The target is UPF0102 protein BU251_01260 from Velamenicoccus archaeovorus.

Target sequence: MSPHSFSVVSDKLTLGQWGEQEAVRLLRKAGYRILELNVRTPVGEIDIVARQGGVLVFVEVRTRRGADGICRAMESVDAKKQGRLDRLALWYLKERNLFGCRARFDVVAVCQDAQGPSARLIRDAFHSARGL

Starting nanobody (both chains are numbered sequentially): QVQLQESGGGLVQAGGSLRLSCAASGSLSDFYIIDWDRQAPGKQRELVATIFRGNGPNYADSVKGRFTISRDNAKNTVYLQMNSLKPEDTAVYYCNAQSLARPPRDPEYWGQGTQVTVSS

In silico complex, binder last:
């Protein structure tokens, strides 16, 4: 087994920050317009807020080291996480006065392996319990 | 139907200031999101600043602390105050407005753009 290499995350970027940059790159290529990054709220942080096709999109970024198969495992969002993301979105809609807008939740799964980044976009990854 | 008209561009020396205006033919309070974008020669259009109907404008990192977006709903106008201008701010600046209402008929409107040139 080769010695474990030092972290691939530079002093300027954590793994999570790098993953978010890769997600932004993917979203822009897919025709999204990024509105905000890393929005802090009283109940947590929204990774990315974007627009696509007349829809306001809340994007959760999941980042891990490993092969693309690990990215596919990261595509789903469990019910507890869905609830938290729903609360984040409701806060954002109230704060920006965006009630009445069409909205959805997307996931970007980012993995880094020896051959470089691998990213997957999962549109409409789950539905809001509150009917957003 | 909404029309957007940008104005206030021009030639300015580095370190100088300009104020761009985006006048709308309809009520700006009907739009959820209003942006300023810019496109430099040979580059893709990029988001510069966003103003919402609610709290908190948002800015691109490259302009934070130098640019301020604001609006005057009575005049149906959005402004971009640009201070401490740099040659890399040279671009055509566009105003964009989005309704995002259901069902979307025309999700966004664009102005024709105004040229900003910052000399070194």
């Amino acid at each position: 087994m080769s010695p474990h290499s030092f972290s691939v995350v530079s002093d300027k970027l954590t793994l999570g920050q790098w993953g978010e940059q890769e997600a932004v790159r993917l979203l822009r290529k897919a025709g999204y317009r990024i509105l905000e990054l890393n929005v802090r709220t009283p109940v947590g942080e929204i990774d990315i807020v974007a627009r696509q096709g007349g829809v306001l999109v809340f994007v959760e970024v999941r980042t891990r080291r490993g092969a693309d198969g690990i990215c596919r495992a990261m595509e789903s969002v469990d019910a507890k996480k869905q609830g938290r993301l729903d609360r984040l979105a409701l806060w954002y809609l109230k704060e920006r006065n965006l009630f009445g807008c069409r909205a959805r939740f997307d996931v970007v799964a980012v993995c880094q392996d020896a051959q470089g980044p691998s990213a997957r976009l999962i549109r409409d990854a789950f539905h809001s319990a509150r009917g957003l | 139907q909404v029309q957007l008209q940008e104005s206030g561009g021009g030639l300015v020396q580095a370190g100088g200031s300009l104020r761009l205006s985006c006048a709308a033919s309809g009520s700006l309070s009907d739009f959820y999101i209003i942006d300023w974008d810019r496109q430099a020669p040979g580059k893709q259009r990029e988001l510069v600043a966003t103003i919402f109907r609610g709290n908190g404008p948002n800015y691109a990192d490259s302009v934070k602390g130098r640019f301020t977006i604001s609006r005057d709903n009575a005049k149906n106008t959005v402004y971009l105050q640009m201070n401490s201008l740099k040659p890399e701010d040279t671009a055509v600046y566009y105003c964009n407005a989005q309704s995002l209402a259901r069902p979307p008929r025309d999700p966004e409107y664009w102005g024709q753009g105004t040229q900003v040139t910052v000399s070194s």

Every structure and outcome here is a prediction, and none rests on a binding measurement.

## Design 1

What does N55T+N58Y, in CDR2, do to the starting nanobody?

Result: Predicted affinity is much lower. Originally, binder N55 hydrogen-bonds with target E95 and R96 at the end of a helix, while N58 rests against target E36. The variant cannot be placed reliably, and neither mutation can be blamed alone.

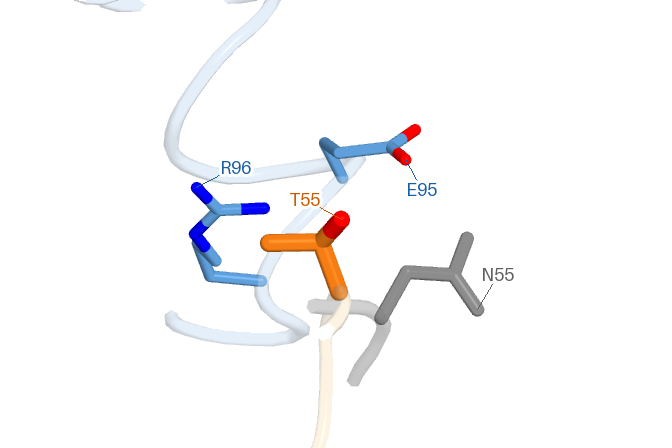
N55T overlaid on the starting pose near target E95 and R96, with the old side chain gray, the new orange and target residues blue. Throughout, dashed lines are the polar contacts of just the one model drawn; the discussion ignores those that don't recur across predictions.

## Design 2

How does T50F in CDR2 compare with the incumbent, still the starting nanobody?

Result: It is predicted to destabilize the complex severely. Binder T50 only grazes target L35, and no dependable pose emerges with phenylalanine. There may be too little room for a ring.

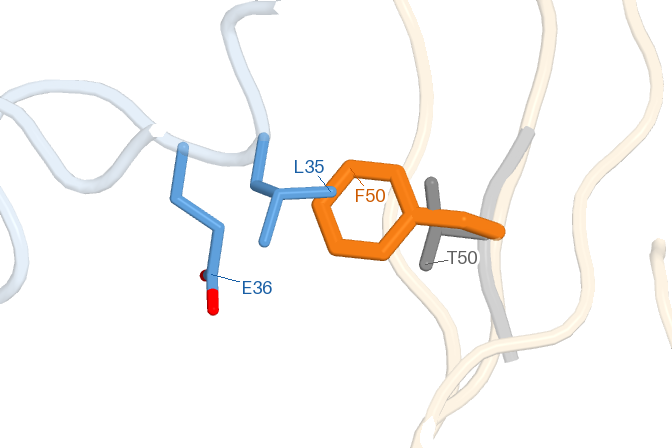
T50F overlaid on the starting pose near target L35 and E36.

## Design 3

What follows from D35S+E108I, in CDR1 and CDR3?

Result: Predicted binding is sharply reduced. Binder D35 forms salt bridges with target R33 and R51, and E108 brushes R33. The variant's placement is uncertain. Removing two negative charges near these arginines is a plausible cause.

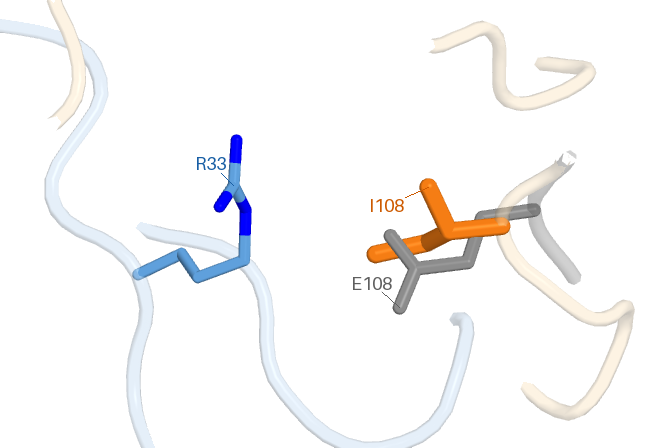
E108I overlaid on the starting pose near target R33.

## Design 4

How does N55E fare in CDR2?

Result: This is a far poorer predicted binder, with no trustworthy pose. Glutamate is longer than the asparagine that bonded to target E95, and its negative charge might repel that residue.

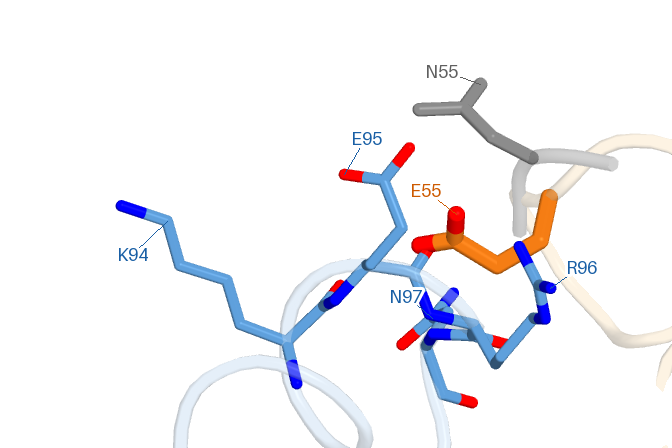
N55E overlaid on the starting pose near target K94, E95, R96 and N97.

## Design 5

What is the effect of Y32F+Q98V, in CDR1 and CDR3?

Result: Predicted binding is improved, and this becomes the incumbent. Binder F32 gives up tyrosine's hydrogen bond to the target F99 backbone, keeps its packing on target L98 and C101, and adds G100. Binder V98 still lies against target R51, without glutamine's hydrogen bond. Elsewhere, binder R53 gains a bond to the target N97 backbone, while W110 leaves target R33. Nonpolar packing may suit these sites, though the mutations' shares are unknown.

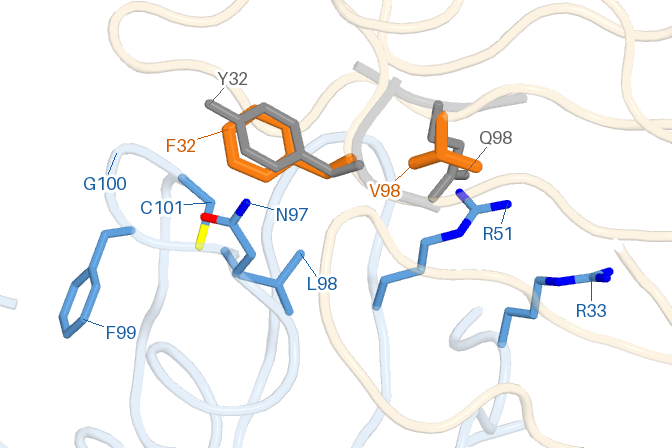
Y32F+Q98V with target R33, R51 and N97 through C101.

## Design 6

What happens with I33L+R53L, in CDR1 and CDR2?

Result: Predicted affinity is far lower, and the variant finds no convincing pose. In the incumbent, binder I33 lightly touches target L35 and L98, while R53 packs and hydrogen-bonds at target N97. A leucine side chain cannot donate such a bond, but either mutation could be responsible.

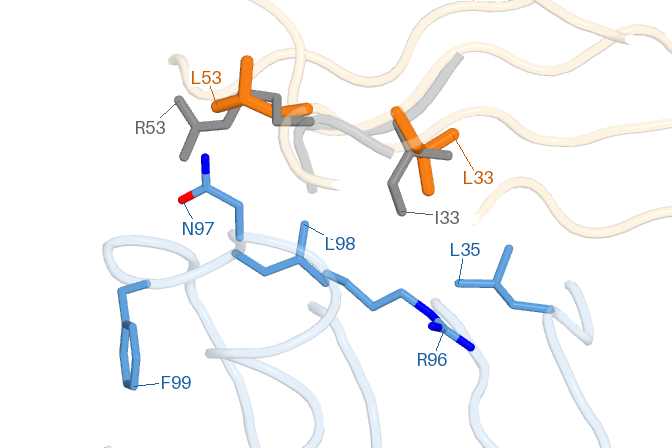
I33L+R53L overlaid on the incumbent's pose near target L35 and R96 through F99.

## Design 7

What does I33L do alone?

Result: It is predicted to destabilize the complex greatly, again leaving the pose unresolved. Binder I33's faint contacts with target L35 and L98 do not explain this. Isoleucine's branching near the backbone may help support the nanobody's own shape.

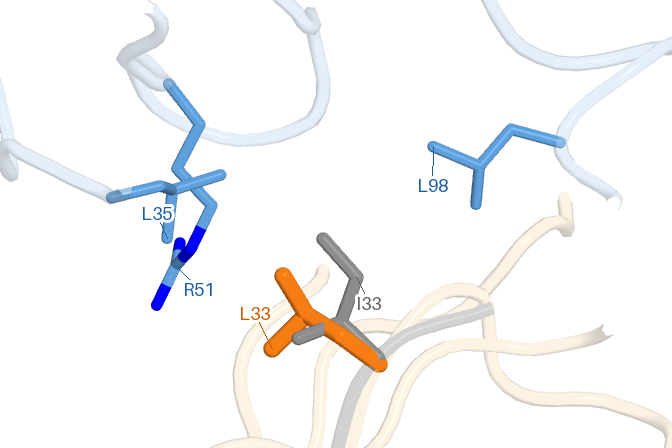
I33L overlaid on the incumbent's pose near target L35, R51 and L98.

## Design 8

How does S99N+P104E, in CDR3, compare?

Result: It is a better predicted binder and the new incumbent. Binder residue 99 loses its slight contact with target G54, and E104 only skims target R102, where proline had packed. Binder P103 now packs there, while binder R102 withdraws and L100 loses its packing on target V55. Glutamate might complement the target arginine's charge, but no salt bridge appears and the contacts leave the gain unexplained.

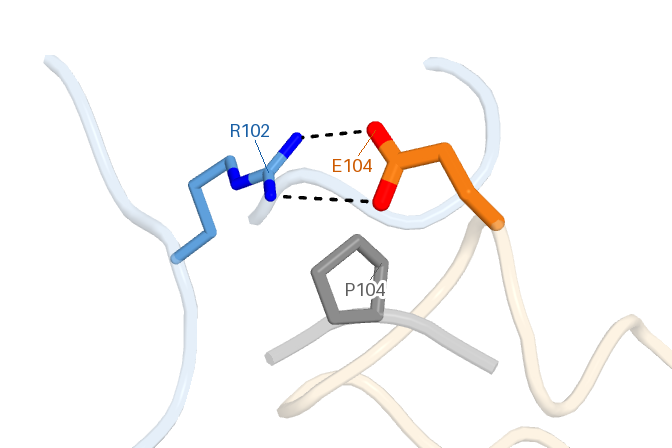
P104E near target R102, with the old binder overlaid on the new pose.

## Design 9

What comes of N55G in CDR2?

Result: Predicted binding is reduced. Binder G55 loses asparagine's packing on target E95 and the backbone hydrogen bonds to E95 and R96, keeping only a faint touch on R96. Binder F52 gains contact with target L35. Glycine may leave the loop too flexible.

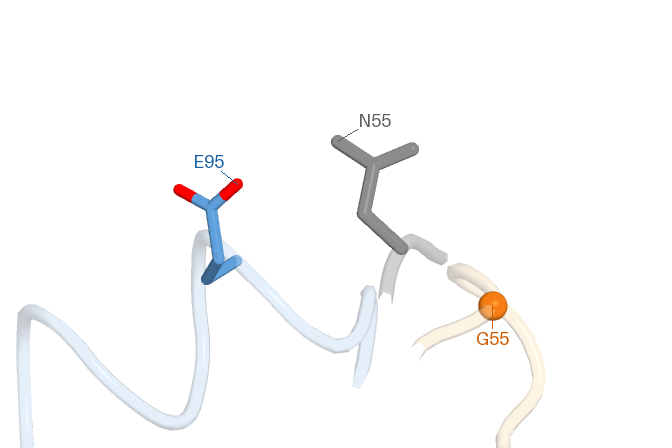
N55G near target E95.

## Design 10

What about G56V, also in CDR2?

Result: It is predicted to stabilize the complex and takes over as incumbent. Binder G56 hardly reached target R96, whereas valine packs against both E95 and R96. Binder N55 loses its bonds and packing there, so covering the carbon stretches of these helix side chains appears to outweigh that loss.

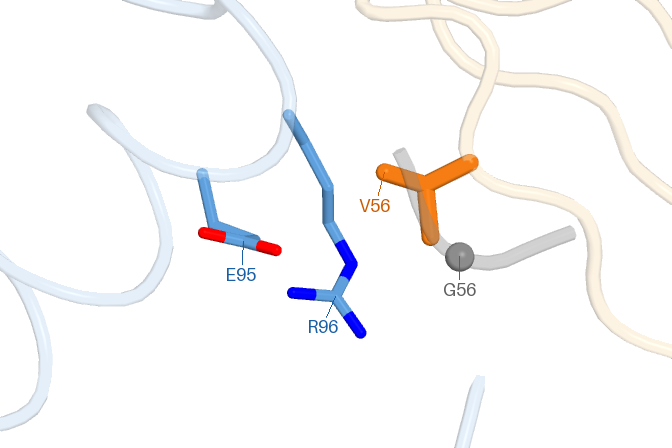
G56V with target E95 and R96.

## Design 11

How does the nanobody respond to R53Y+G54K in CDR2?

Result: Predicted affinity is much lower. Binder R53 had hydrogen-bonded to the backbones of target N97 and F99, and binder G54 to that of R96. Their replacements merely graze target R96 and E95, respectively. The nanobody shifts, and its F32 leaves the target loop despite new contacts elsewhere.

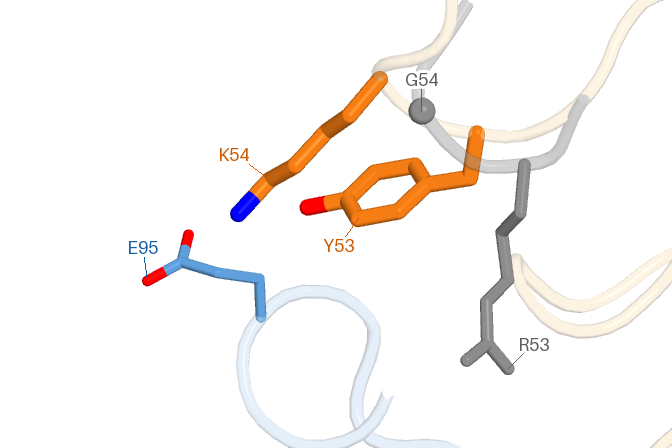
R53Y+G54K near target E95, with the old binder overlaid on the new pose.

## Design 12

What does R53Y do by itself?

Result: It is a much poorer predicted binder. Tyrosine makes no lasting target contact, and the pose moves. Binder F31 and I33 gain packing, but F32 loses target L98, G100 and C101. Arginine's bonds to the target backbone probably anchor this arrangement.

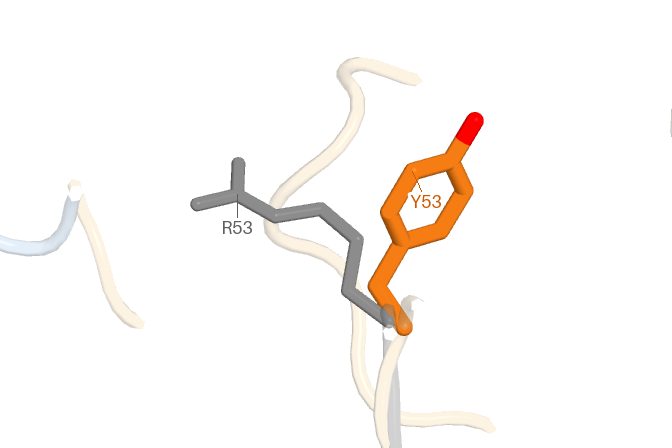
R53Y, with the old binder overlaid on the new pose and no target residue close enough to draw.

## Design 13

What is the outcome of R53T+L100K, in CDR2 and CDR3?

Result: Predicted binding is greatly reduced. Binder T53 just brushes target R96 and N97. Binder L100 had nestled among target R51, G54, V55 and C101, bonding backbone to backbone with R102; lysine holds none of these. The pose shifts, costing CDR2 further contacts. A positive charge may be unwelcome near those arginines, though the loss of binder R53 could suffice.

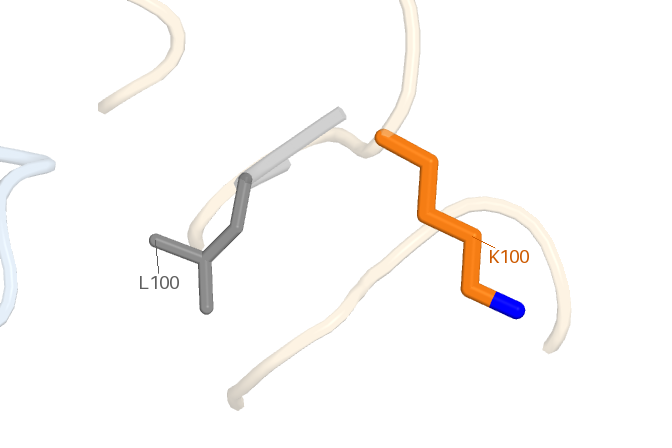
L100K, with the old binder overlaid on the new pose and no target residue close enough to draw.

## Design 14

How does F32L+V98A, in CDR1 and CDR3, perform?

Result: The pair is predicted to destabilize the complex substantially. Binder L32 keeps target L98 and C101 but misses G100, and A98 scarcely reaches target R51. Binder R53 loses packing on target N97, although D35 regains a salt bridge with R51. The smaller side chains probably underfill the interface.

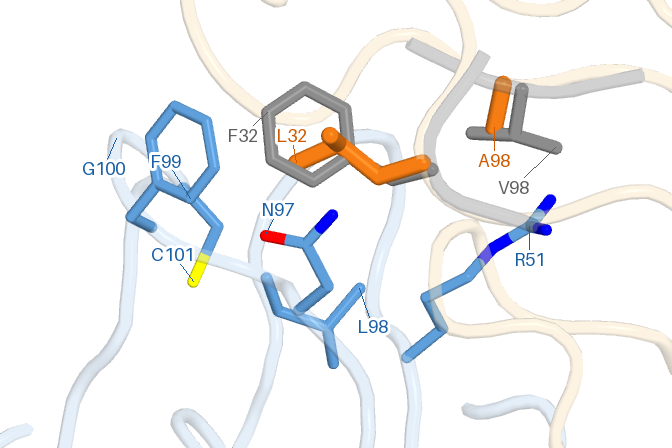
F32L+V98A with target R51 and N97 through C101.

## Design 15

What does G54T do in CDR2?

Result: Predicted affinity is far lower. Threonine packs on target R96 and N97, but glycine's backbone bond to R96 disappears. Binder F32, R53 and V56 each lose a contact, although D35 bridges to target R51. The loop may need glycine's small size or backbone freedom.

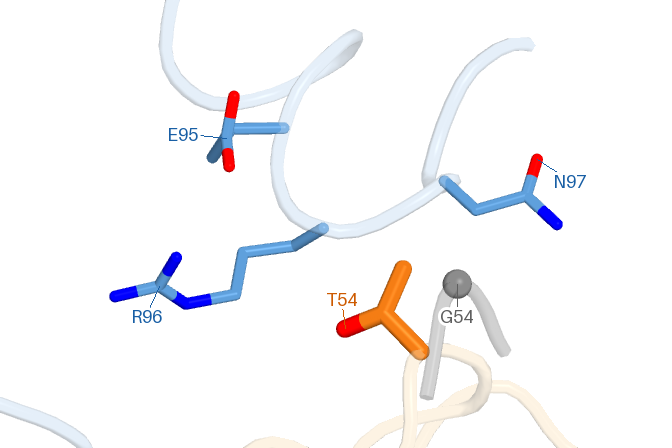
G54T with target E95, R96 and N97.

## What the target wants

Design 10 is the best overall. It carries Y32F+G56V+Q98V+S99N+P104E and is a far better predicted binder than the start, with a confidently modelled interface.

Final sequence: QVQLQESGGGLVQAGGSLRLSCAASGSLSDFFIIDWDRQAPGKQRELVATIFRGNVPNYADSVKGRFTISRDNAKNTVYLQMNSLKPEDTAVYYCNAVNLARPERDPEYWGQGTQVTVSS

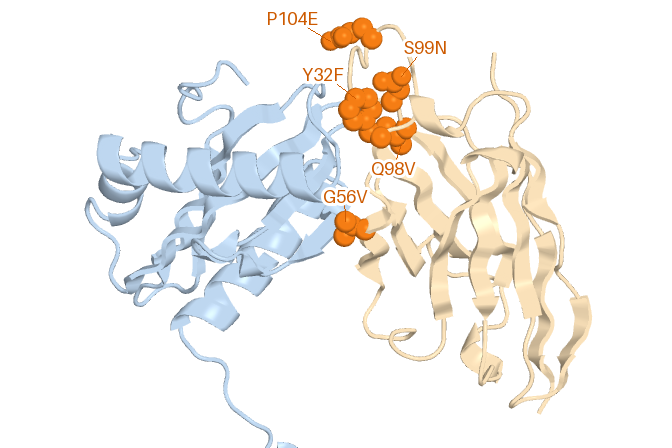
The final complex, with the target pale blue, the binder pale orange and mutated side chains as orange spheres.

The predictions favor nonpolar packing: binder F32 on the target's L98–C101 loop, V56 on the helix end, and V98 and L100 near target R51. In CDR2, they favor R53 and G54 for hydrogen bonds to the target backbone, with aromatic F52 against target E36, R96 and L98. Acidic binder residues complement the target's arginines, D35 and D37 pairing with R33, and E108 with R51.

In the binder, the predictions argue against leucine at 33, phenylalanine at 50, tyrosine at 53, threonine at 54, and glutamate or glycine at 55. They also disfavor removing the acids at 35 and 108, shrinking 32 and 98, and placing lysine at 100, though those mutations appear only in pairs.